The starting design is a nanobody modelled against the GpW protein from Alphaproteobacteria.

Target sequence: MASVTEMQQRLEALLEARDSGALTVRHGDKSVTYRSDSEMAAAIASLEDRISAAQGLRPSRIIYPRTSKGY

Starting design: QVQLVESGGGLAQAGGSLRLSCAASGRTSSLIVSAWFRQPPGKEREFVAAGLSYSGSTYYADSVKGRFTISRDNAKNTVYLQMNSLKPEDTAVYYCAADRRITNVYSGNYAYWGQGTQVTVSS

Predicted starting complex, target first:
């Protein structure tokens, strides 16, 4: 089971890669190359919910896929 | 560095509505959580609402559920708080907050804060 700390670190790496326009995310000796920016966004969304759930947070709204629109 | 600026506060009557905005500027693409807090007169700052930018999950204080709605326009880097069915108890300075990390959204442990906007609800 990935710790909250490990998931936060992966989330930060994904965000940093998106900021630089990269599709490859490196963590330690391993790397993951995503097929698109929207695949990276989906991975970030999954990590957001996993980190929140690991902290006992219970969302009030139905989760929507993210594009250019807000929540 | 990120700057947050709230707007939309003012005077409303009980039962009325206001919409607050929080415009973010600077390196905003990595802000993944946004929240609203409020500080009523003579009281400690308290949580109002939060949203996760990518998943769209939202969180509300019990006192505002069903009346307030948090939303985000990613193209404008702006977070909103739609406040309906206002009560005098909603009178407070409202602050927006944001962070690149997800911790306890209720706790006020956010890296970036706005300066606040006053909301006054009269009966």
């Amino acid at each position: 089971m990935a710790s909250v700390t490990e998931m936060q670190q992966r989330l930060e790496a994904l965000l940093e890669a998106r900021d630089s326009g990269a599709l490859t995310v490196r963590h330690g000796d391993k790397s993951v190359t995503y097929r698109s920016d929207s695949e990276m966004a989906a991975a970030i969304a999954s990590l957001e919910d996993r980190i929140s759930a690991a902290q006992g947070l219970r969302p009030s709204r139905i989760i929507y896929p993210r594009t250019s629109k807000g929540y | 560095q990120v700057q947050l600026v709230e707007s939309g506060g003012g005077l409303a009557q009980a039962g009325g509505s206001l919409r607050l905005s929080c415009a973010a500027s600077g390196r905003t693409s990595s802000l993944i959580v946004s929240a609203w807090f409020r500080q009523p007169p003579g009281k400690e700052r308290e949580f109002v609402a939060a949203g996760l930018s990518y998943s769209g999950s939202t969180y509300y204080a019990d006192s505002v559920k069903g009346r307030f709605t948090i939303s985000r326009d990613n193209a404008k880097n702006t977070v909103y708080l739609q406040m309906n069915s206002l009560k005098p108890e909603d009178t407070a300075v409202y602050y927006c907050a944001a962070d690149r990390r997800i911790t306890n959204v209720y706790s006020g442990n956010y890296a970036y804060w706005g300066q606040g906007t006053q909301v006054t609800v009269s009966s």

Numbering runs sequentially along each chain, without an antibody scheme. The binder's CDR2 lies against a target helix, with Tyr54 packing on the target's Leu15, Ala41, Ile44, Ala45 and Glu48 and hydrogen bonding to Arg18. CDR2 and the neighbouring framework also follow the target's tail, from Leu57 towards Tyr71. CDR1 meets the target's Leu11, Leu15 and Asp19, while CDR3 reaches Gln8, Glu12, Ile51, Gln55 and Leu57. All structures and binding outcomes here come from computation, and none has been measured.

## Y54E/S57N

With Y54E/S57N, predicted binding is essentially unchanged. The binder's Glu54 gives up packing on the target's Leu15 and Ala41 but forms a salt bridge with Arg18, which may compensate. Asn57, like the serine, bonds to the target's Asp49. The starting design remains the running best.

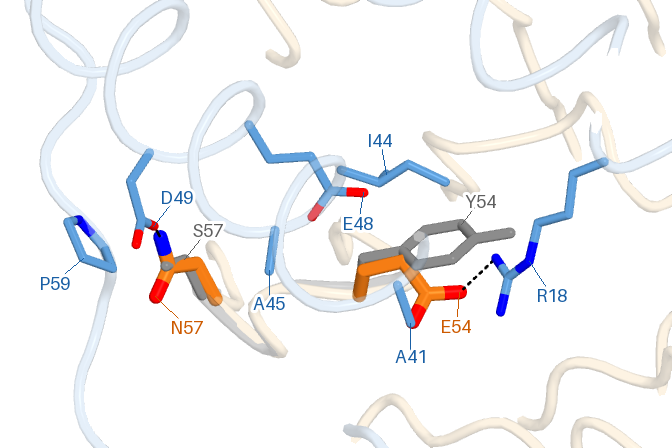
Y54E/S57N near the target's Arg18, Glu48 and Asp49, with old side chains gray, new ones orange and target residues blue. Each close-up shows one of several predicted models, with close polar atoms joined by dashes; the text goes by what most predictions agree on, which may be fewer bonds.

## S57T

S57T scores about level with the running best and is not kept. Threonine retains a hydroxyl, the hydrogen bond to the target's Asp49 and the packing on Pro59, so its extra methyl appears to be tolerated.

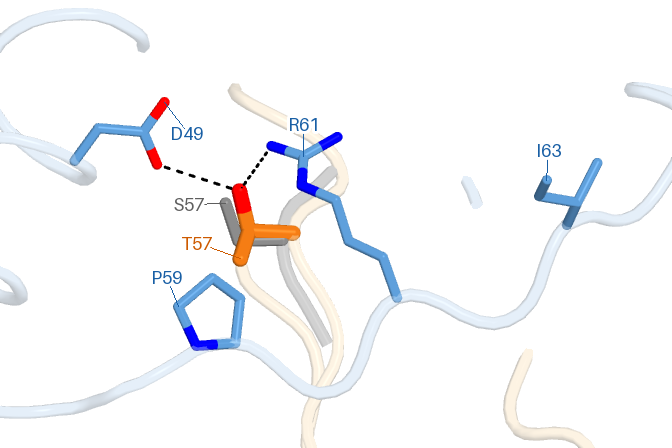
S57T beside the target's Asp49 and Pro59.

## S30R

S30R is predicted to improve binding. In CDR1, serine only grazes the target's Leu15 and Asp19. Arginine packs on Leu15 and Glu16 and forms a salt bridge with Asp19, so its length and charge probably both suit this acidic patch. This design becomes the running best.

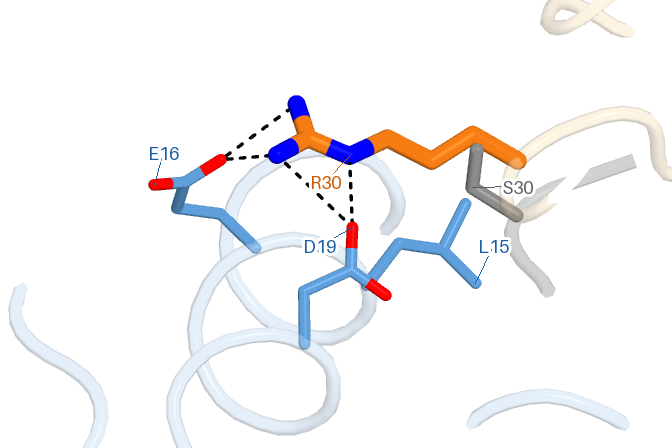
S30R with the target's Leu15, Glu16 and Asp19.

## S29G/L52R

The predicted effect of S29G/L52R is strongly negative, and the pair is discarded. No reliable complex is obtained. Glycine removes the hydroxyl available to the target's Asp19, and arginine puts a long, charged group where leucine packed on the target's Glu48. Either could be responsible.

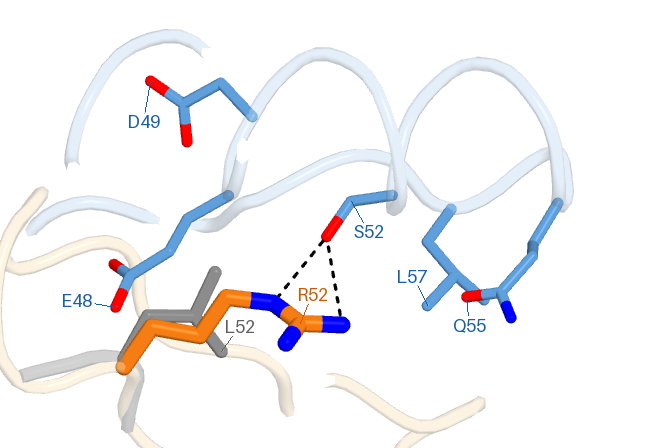
L52R near the target's Glu48, Asp49 and Ser52.

## G108D

G108D is neutral by the score and is not adopted. Neither glycine nor aspartate at this CDR3 position contacts the target steadily. Elsewhere, CDR2 gains backbone bonds to the target's Arg61 and Ile63, while the binder's Arg101 loses its salt bridge with the target's Glu12.

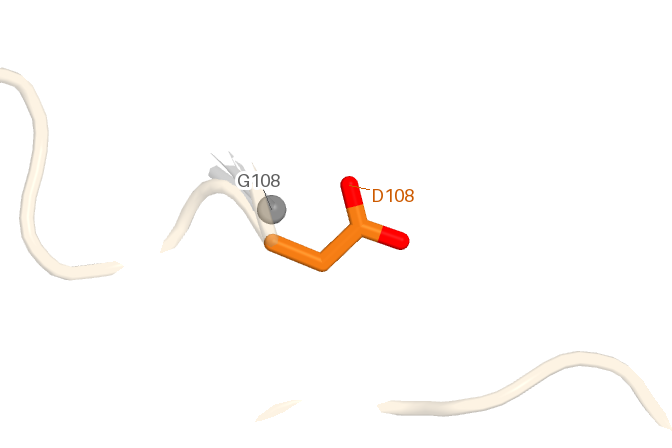
G108D, with no target residue close enough to draw.

## Y54I/Y59F

Y54I/Y59F is inferior by the score, leaving the running best unchanged. The binder's Ile54 still packs on the helix but loses the target's Leu15 and Arg18. Phe59 keeps its packing on the tail but cannot hydrogen bond to the target's Ser52. Either lost polar contact may matter.

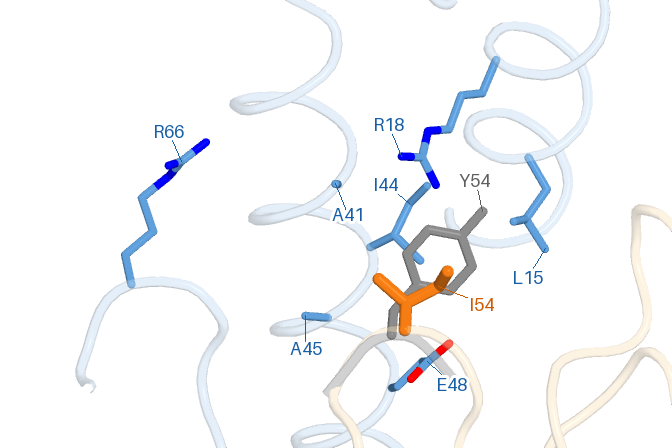
Y54I among the target's Leu15, Arg18, Ile44 and Glu48.

## L52F/T58I

For L52F/T58I, the predicted effect is positive. The binder's larger Phe52 covers the target's Ser52 as well as Glu48. Ile58 preserves the backbone bond with the target's Ser60 and packs on Tyr71. Broader nonpolar contact plausibly explains the gain, though neither mutation is isolated. Both join S30R in the running best.

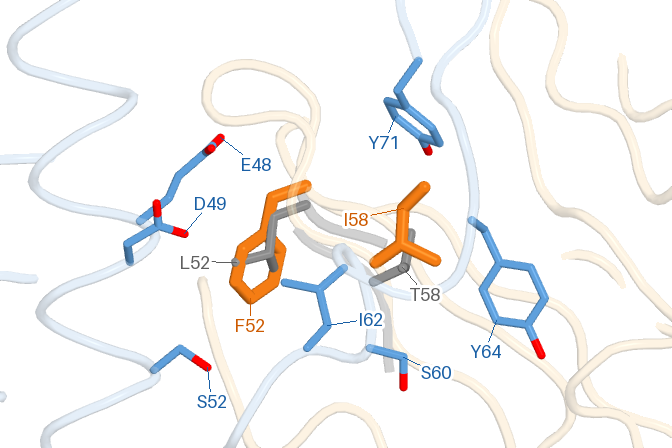
L52F/T58I with the target's Glu48, Ser52, Ser60 and Tyr71.

## G56Y/S57T

G56Y/S57T is predicted to impair binding severely and is dropped. The binder's Tyr56 gains packing on the target's Tyr64 and Pro65, but Ser55 loses a hydrogen bond to the target's Glu48, and Arg72 its backbone bond with Tyr71. Since S57T alone was neutral earlier, suspicion falls on replacing glycine, whose flexibility CDR2 may need.

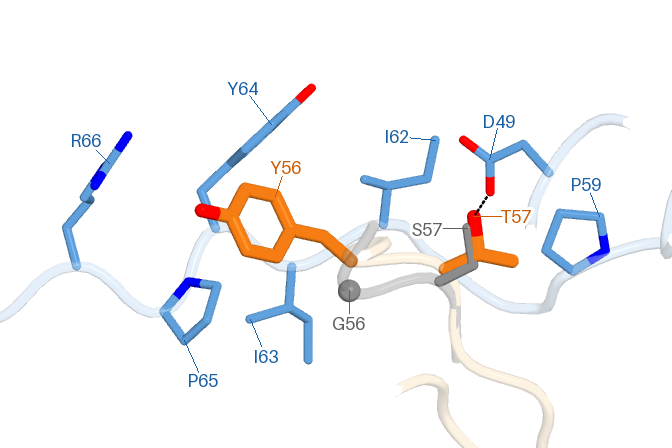
G56Y/S57T near the target's Asp49, Pro59, Tyr64 and Pro65.

## Y54N/Y59F

Y54N/Y59F scores below the running best and is set aside. The binder's shorter Asn54 adds a hydrogen bond to the target's Glu48 but misses Leu15, Arg18 and Ala41. Phe59 again loses the bond to the target's Ser52. Because Y59F accompanies both Y54I and Y54N, it could account for both declines.

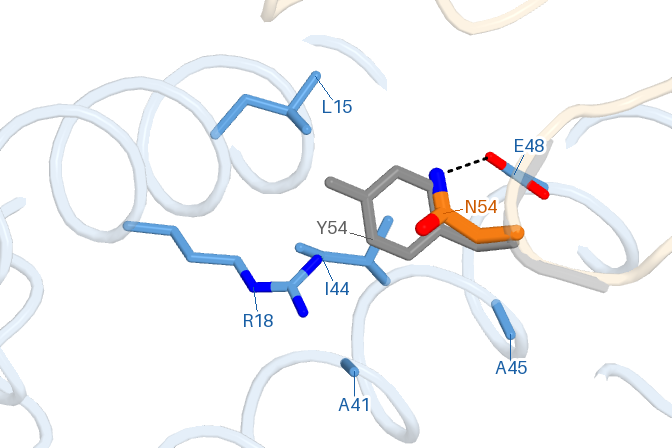
Y54N with the target's Leu15, Arg18, Ala41 and Glu48.

## N104D

N104D has a negative predicted effect and is not retained. In CDR3, Asn104 makes a backbone hydrogen bond to the target's Gln55 and packs on Leu57, whereas aspartate hardly reaches either. The two are similar in size, suggesting that negative charge is unwelcome beside this uncharged surface.

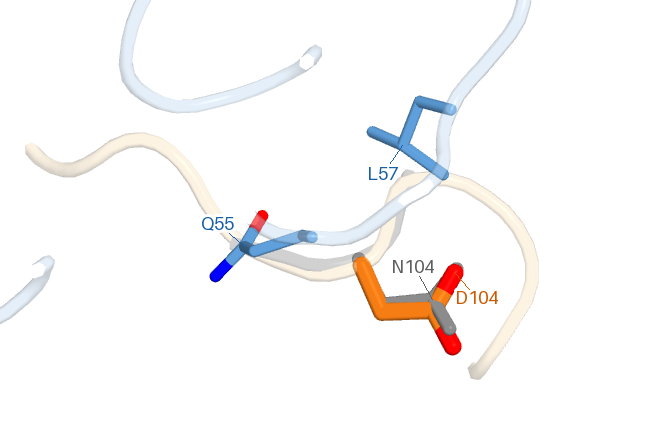
N104D beside the target's Gln55 and Leu57.

## Y59T/R101N

Y59T/R101N is far inferior by the score and is discarded. Its placement on the target is too uncertain to interpret. Threonine removes the ring that lay along the target's Leu57, Arg58 and Pro59, and asparagine shortens a side chain that packed on Gln8. Their contributions cannot be separated.

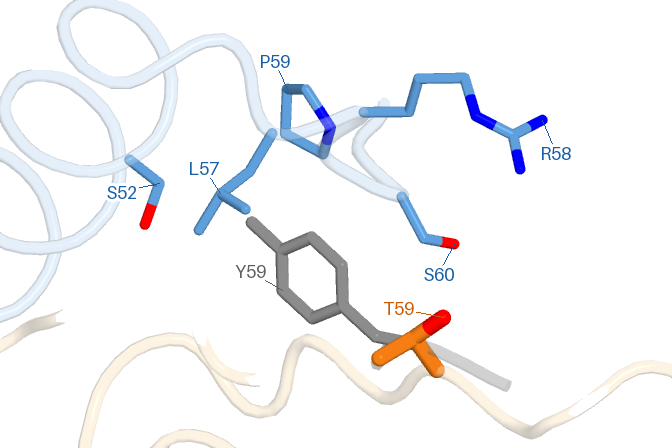
Y59T near the target's Ser52, Leu57, Arg58 and Pro59.

## I102L

I102L is predicted to impair binding, so isoleucine stays. Leucine keeps the packing on the target's Glu48 and Ile51 and gains Leu11 and a backbone bond to Gln8, but loses Ser52. As the residues are isomers, this CDR3 site seems sensitive to shape.

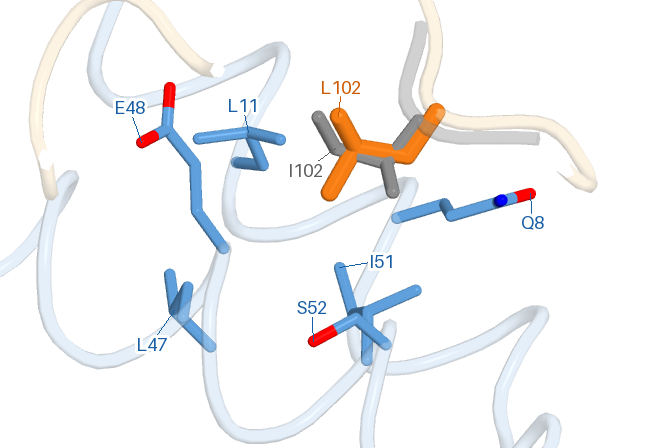
I102L among the target's Leu11, Glu48, Ile51 and Ser52.

## F52Y/I102Y

F52Y/I102Y falls far below the running best by the score and is not kept. Neither new tyrosine packs on the target's Ser52. The binder's Tyr102 instead hydrogen bonds to Ser52 and Gln55 and leaves Glu48. Polar bonds may be a poor substitute for close packing here, although either mutation could dominate.

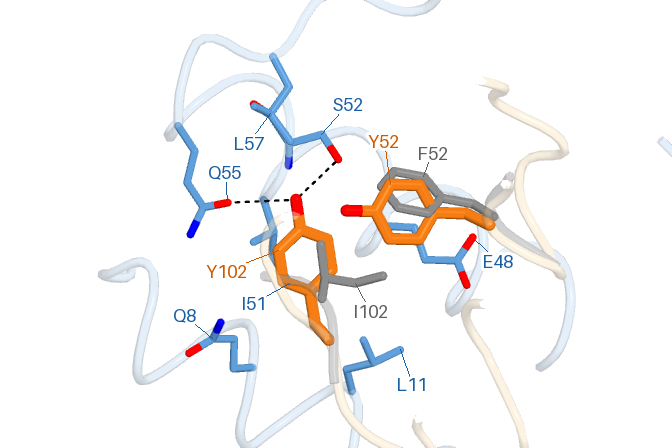
F52Y/I102Y with the target's Glu48, Ile51, Ser52 and Gln55.

## R101L/N104D

The predicted effect of R101L/N104D is sharply negative, and both are dropped. No dependable binding arrangement emerges. N104D was already unfavorable alone, so the larger decline suggests a further cost from replacing the binder's Arg101, which packed on the target's Gln8.

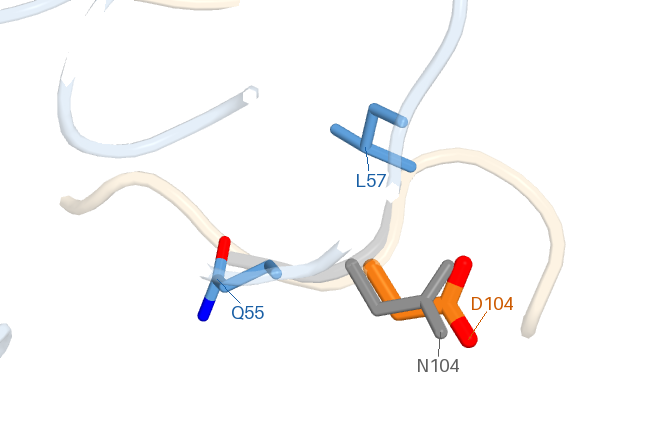
N104D near the target's Gln55 and Leu57.

## G56A/S57N

G56A/S57N is predicted to weaken binding greatly and is set aside. The model cannot place this binder confidently. Asn57 appeared in an earlier neutral pair, which points tentatively to the binder's position 56, where even a methyl may restrict the loop.

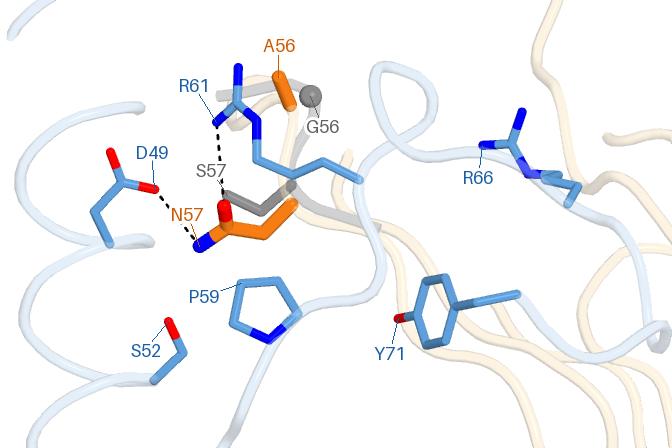
G56A/S57N near the target's Asp49, Pro59 and Arg61.

## S29N/G56D

By the score, S29N/G56D is much inferior, and the running best stands. The binder's Asn29 still bonds to the target's Asp19, but Asp56 finds no steady partner. The binder's Ser55 loses a bond to the target's Glu48, and Ile58 and Arg72 each lose a contact with Tyr71. This again suggests that replacing Gly56 disturbs CDR2.

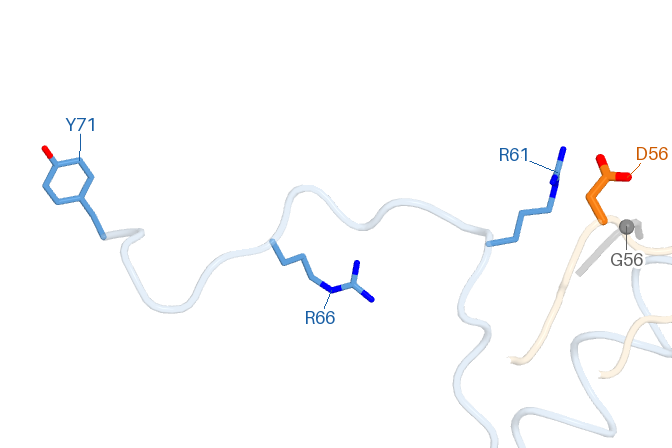
G56D with the target's Arg61, Arg66 and Tyr71.

## I102S

I102S is predicted to reduce binding and is not adopted. Serine gains a backbone bond to the target's Gln8 and keeps Ile51, but no longer packs on Glu48 or Ser52. The binder's Phe52 also leaves the target's Ser52. Every replacement for Ile102 loses that packing on Ser52, a possible common cause.

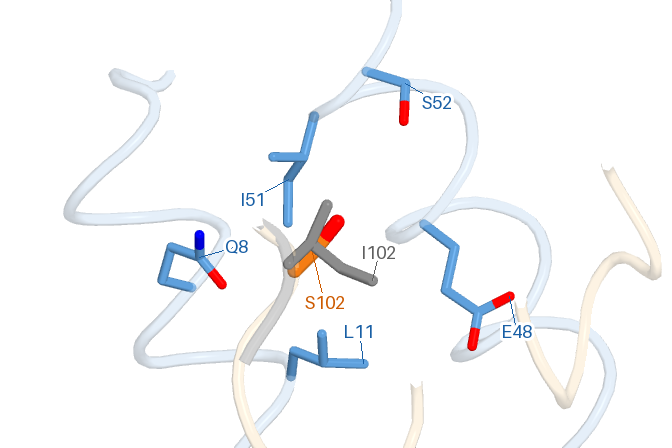
I102S among the target's Gln8, Glu48, Ile51 and Ser52.

## I32V/S53Y

I32V/S53Y is superior by the score, and both mutations enter the running best. In CDR1, Val32 retains the packing on the target's Leu11 and Leu15. In CDR2, Tyr53 gains a backbone hydrogen bond to the target's Glu48, and the binder's Ser34 now bonds to Tyr71. These modest changes suggest a reseated interface but do not show which mutation helps.

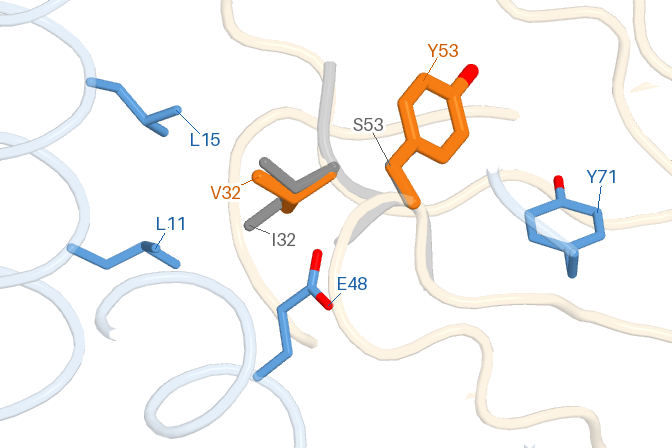
I32V/S53Y with the target's Leu11, Leu15, Glu48 and Tyr71.

## What the predictions favor

The best design overall carries S30R/I32V/L52F/S53Y/T58I. It is far superior to the start by the score, and its interface is modelled with confidence.

Final design: QVQLVESGGGLAQAGGSLRLSCAASGRTSRLVVSAWFRQPPGKEREFVAAGFYYSGSIYYADSVKGRFTISRDNAKNTVYLQMNSLKPEDTAVYYCAADRRITNVYSGNYAYWGQGTQVTVSS

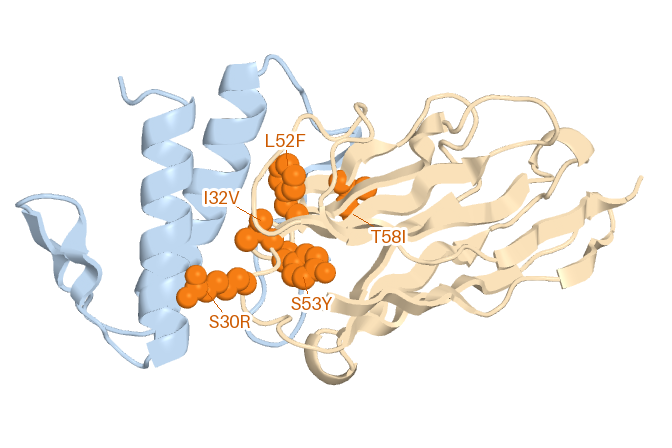
The final complex, with the target pale blue, the binder pale orange and side chains that differ from the start as orange spheres.

The predictions favor a long, positive side chain at binder position 30, facing the target's Asp19, the only gain traced to a single mutation. They also favor nonpolar packing around the target's Glu48, Ile51 and Ser52, supplied by Phe52 and especially Ile102, which outperforms both leucine and serine. The binder's Ile58 on the target's Tyr71, and Val32 with Tyr53, are supported only as parts of pairs.

CDR2 carries much of the modelled interface. Its Tyr54 spans the target's helices, although glutamate is tolerated in one pair. Ser55 and a small polar residue at 57 bond to the target's acidic Glu48 and Asp49, while Tyr59 combines packing on the tail with a bond to the target's Ser52.

The predictions argue against aspartate at binder position 104 and against the tested replacements for Ile102. On evidence from paired mutations only, they also discourage replacing Gly56, Tyr59 or Arg101, or putting arginine or tyrosine at binder position 52.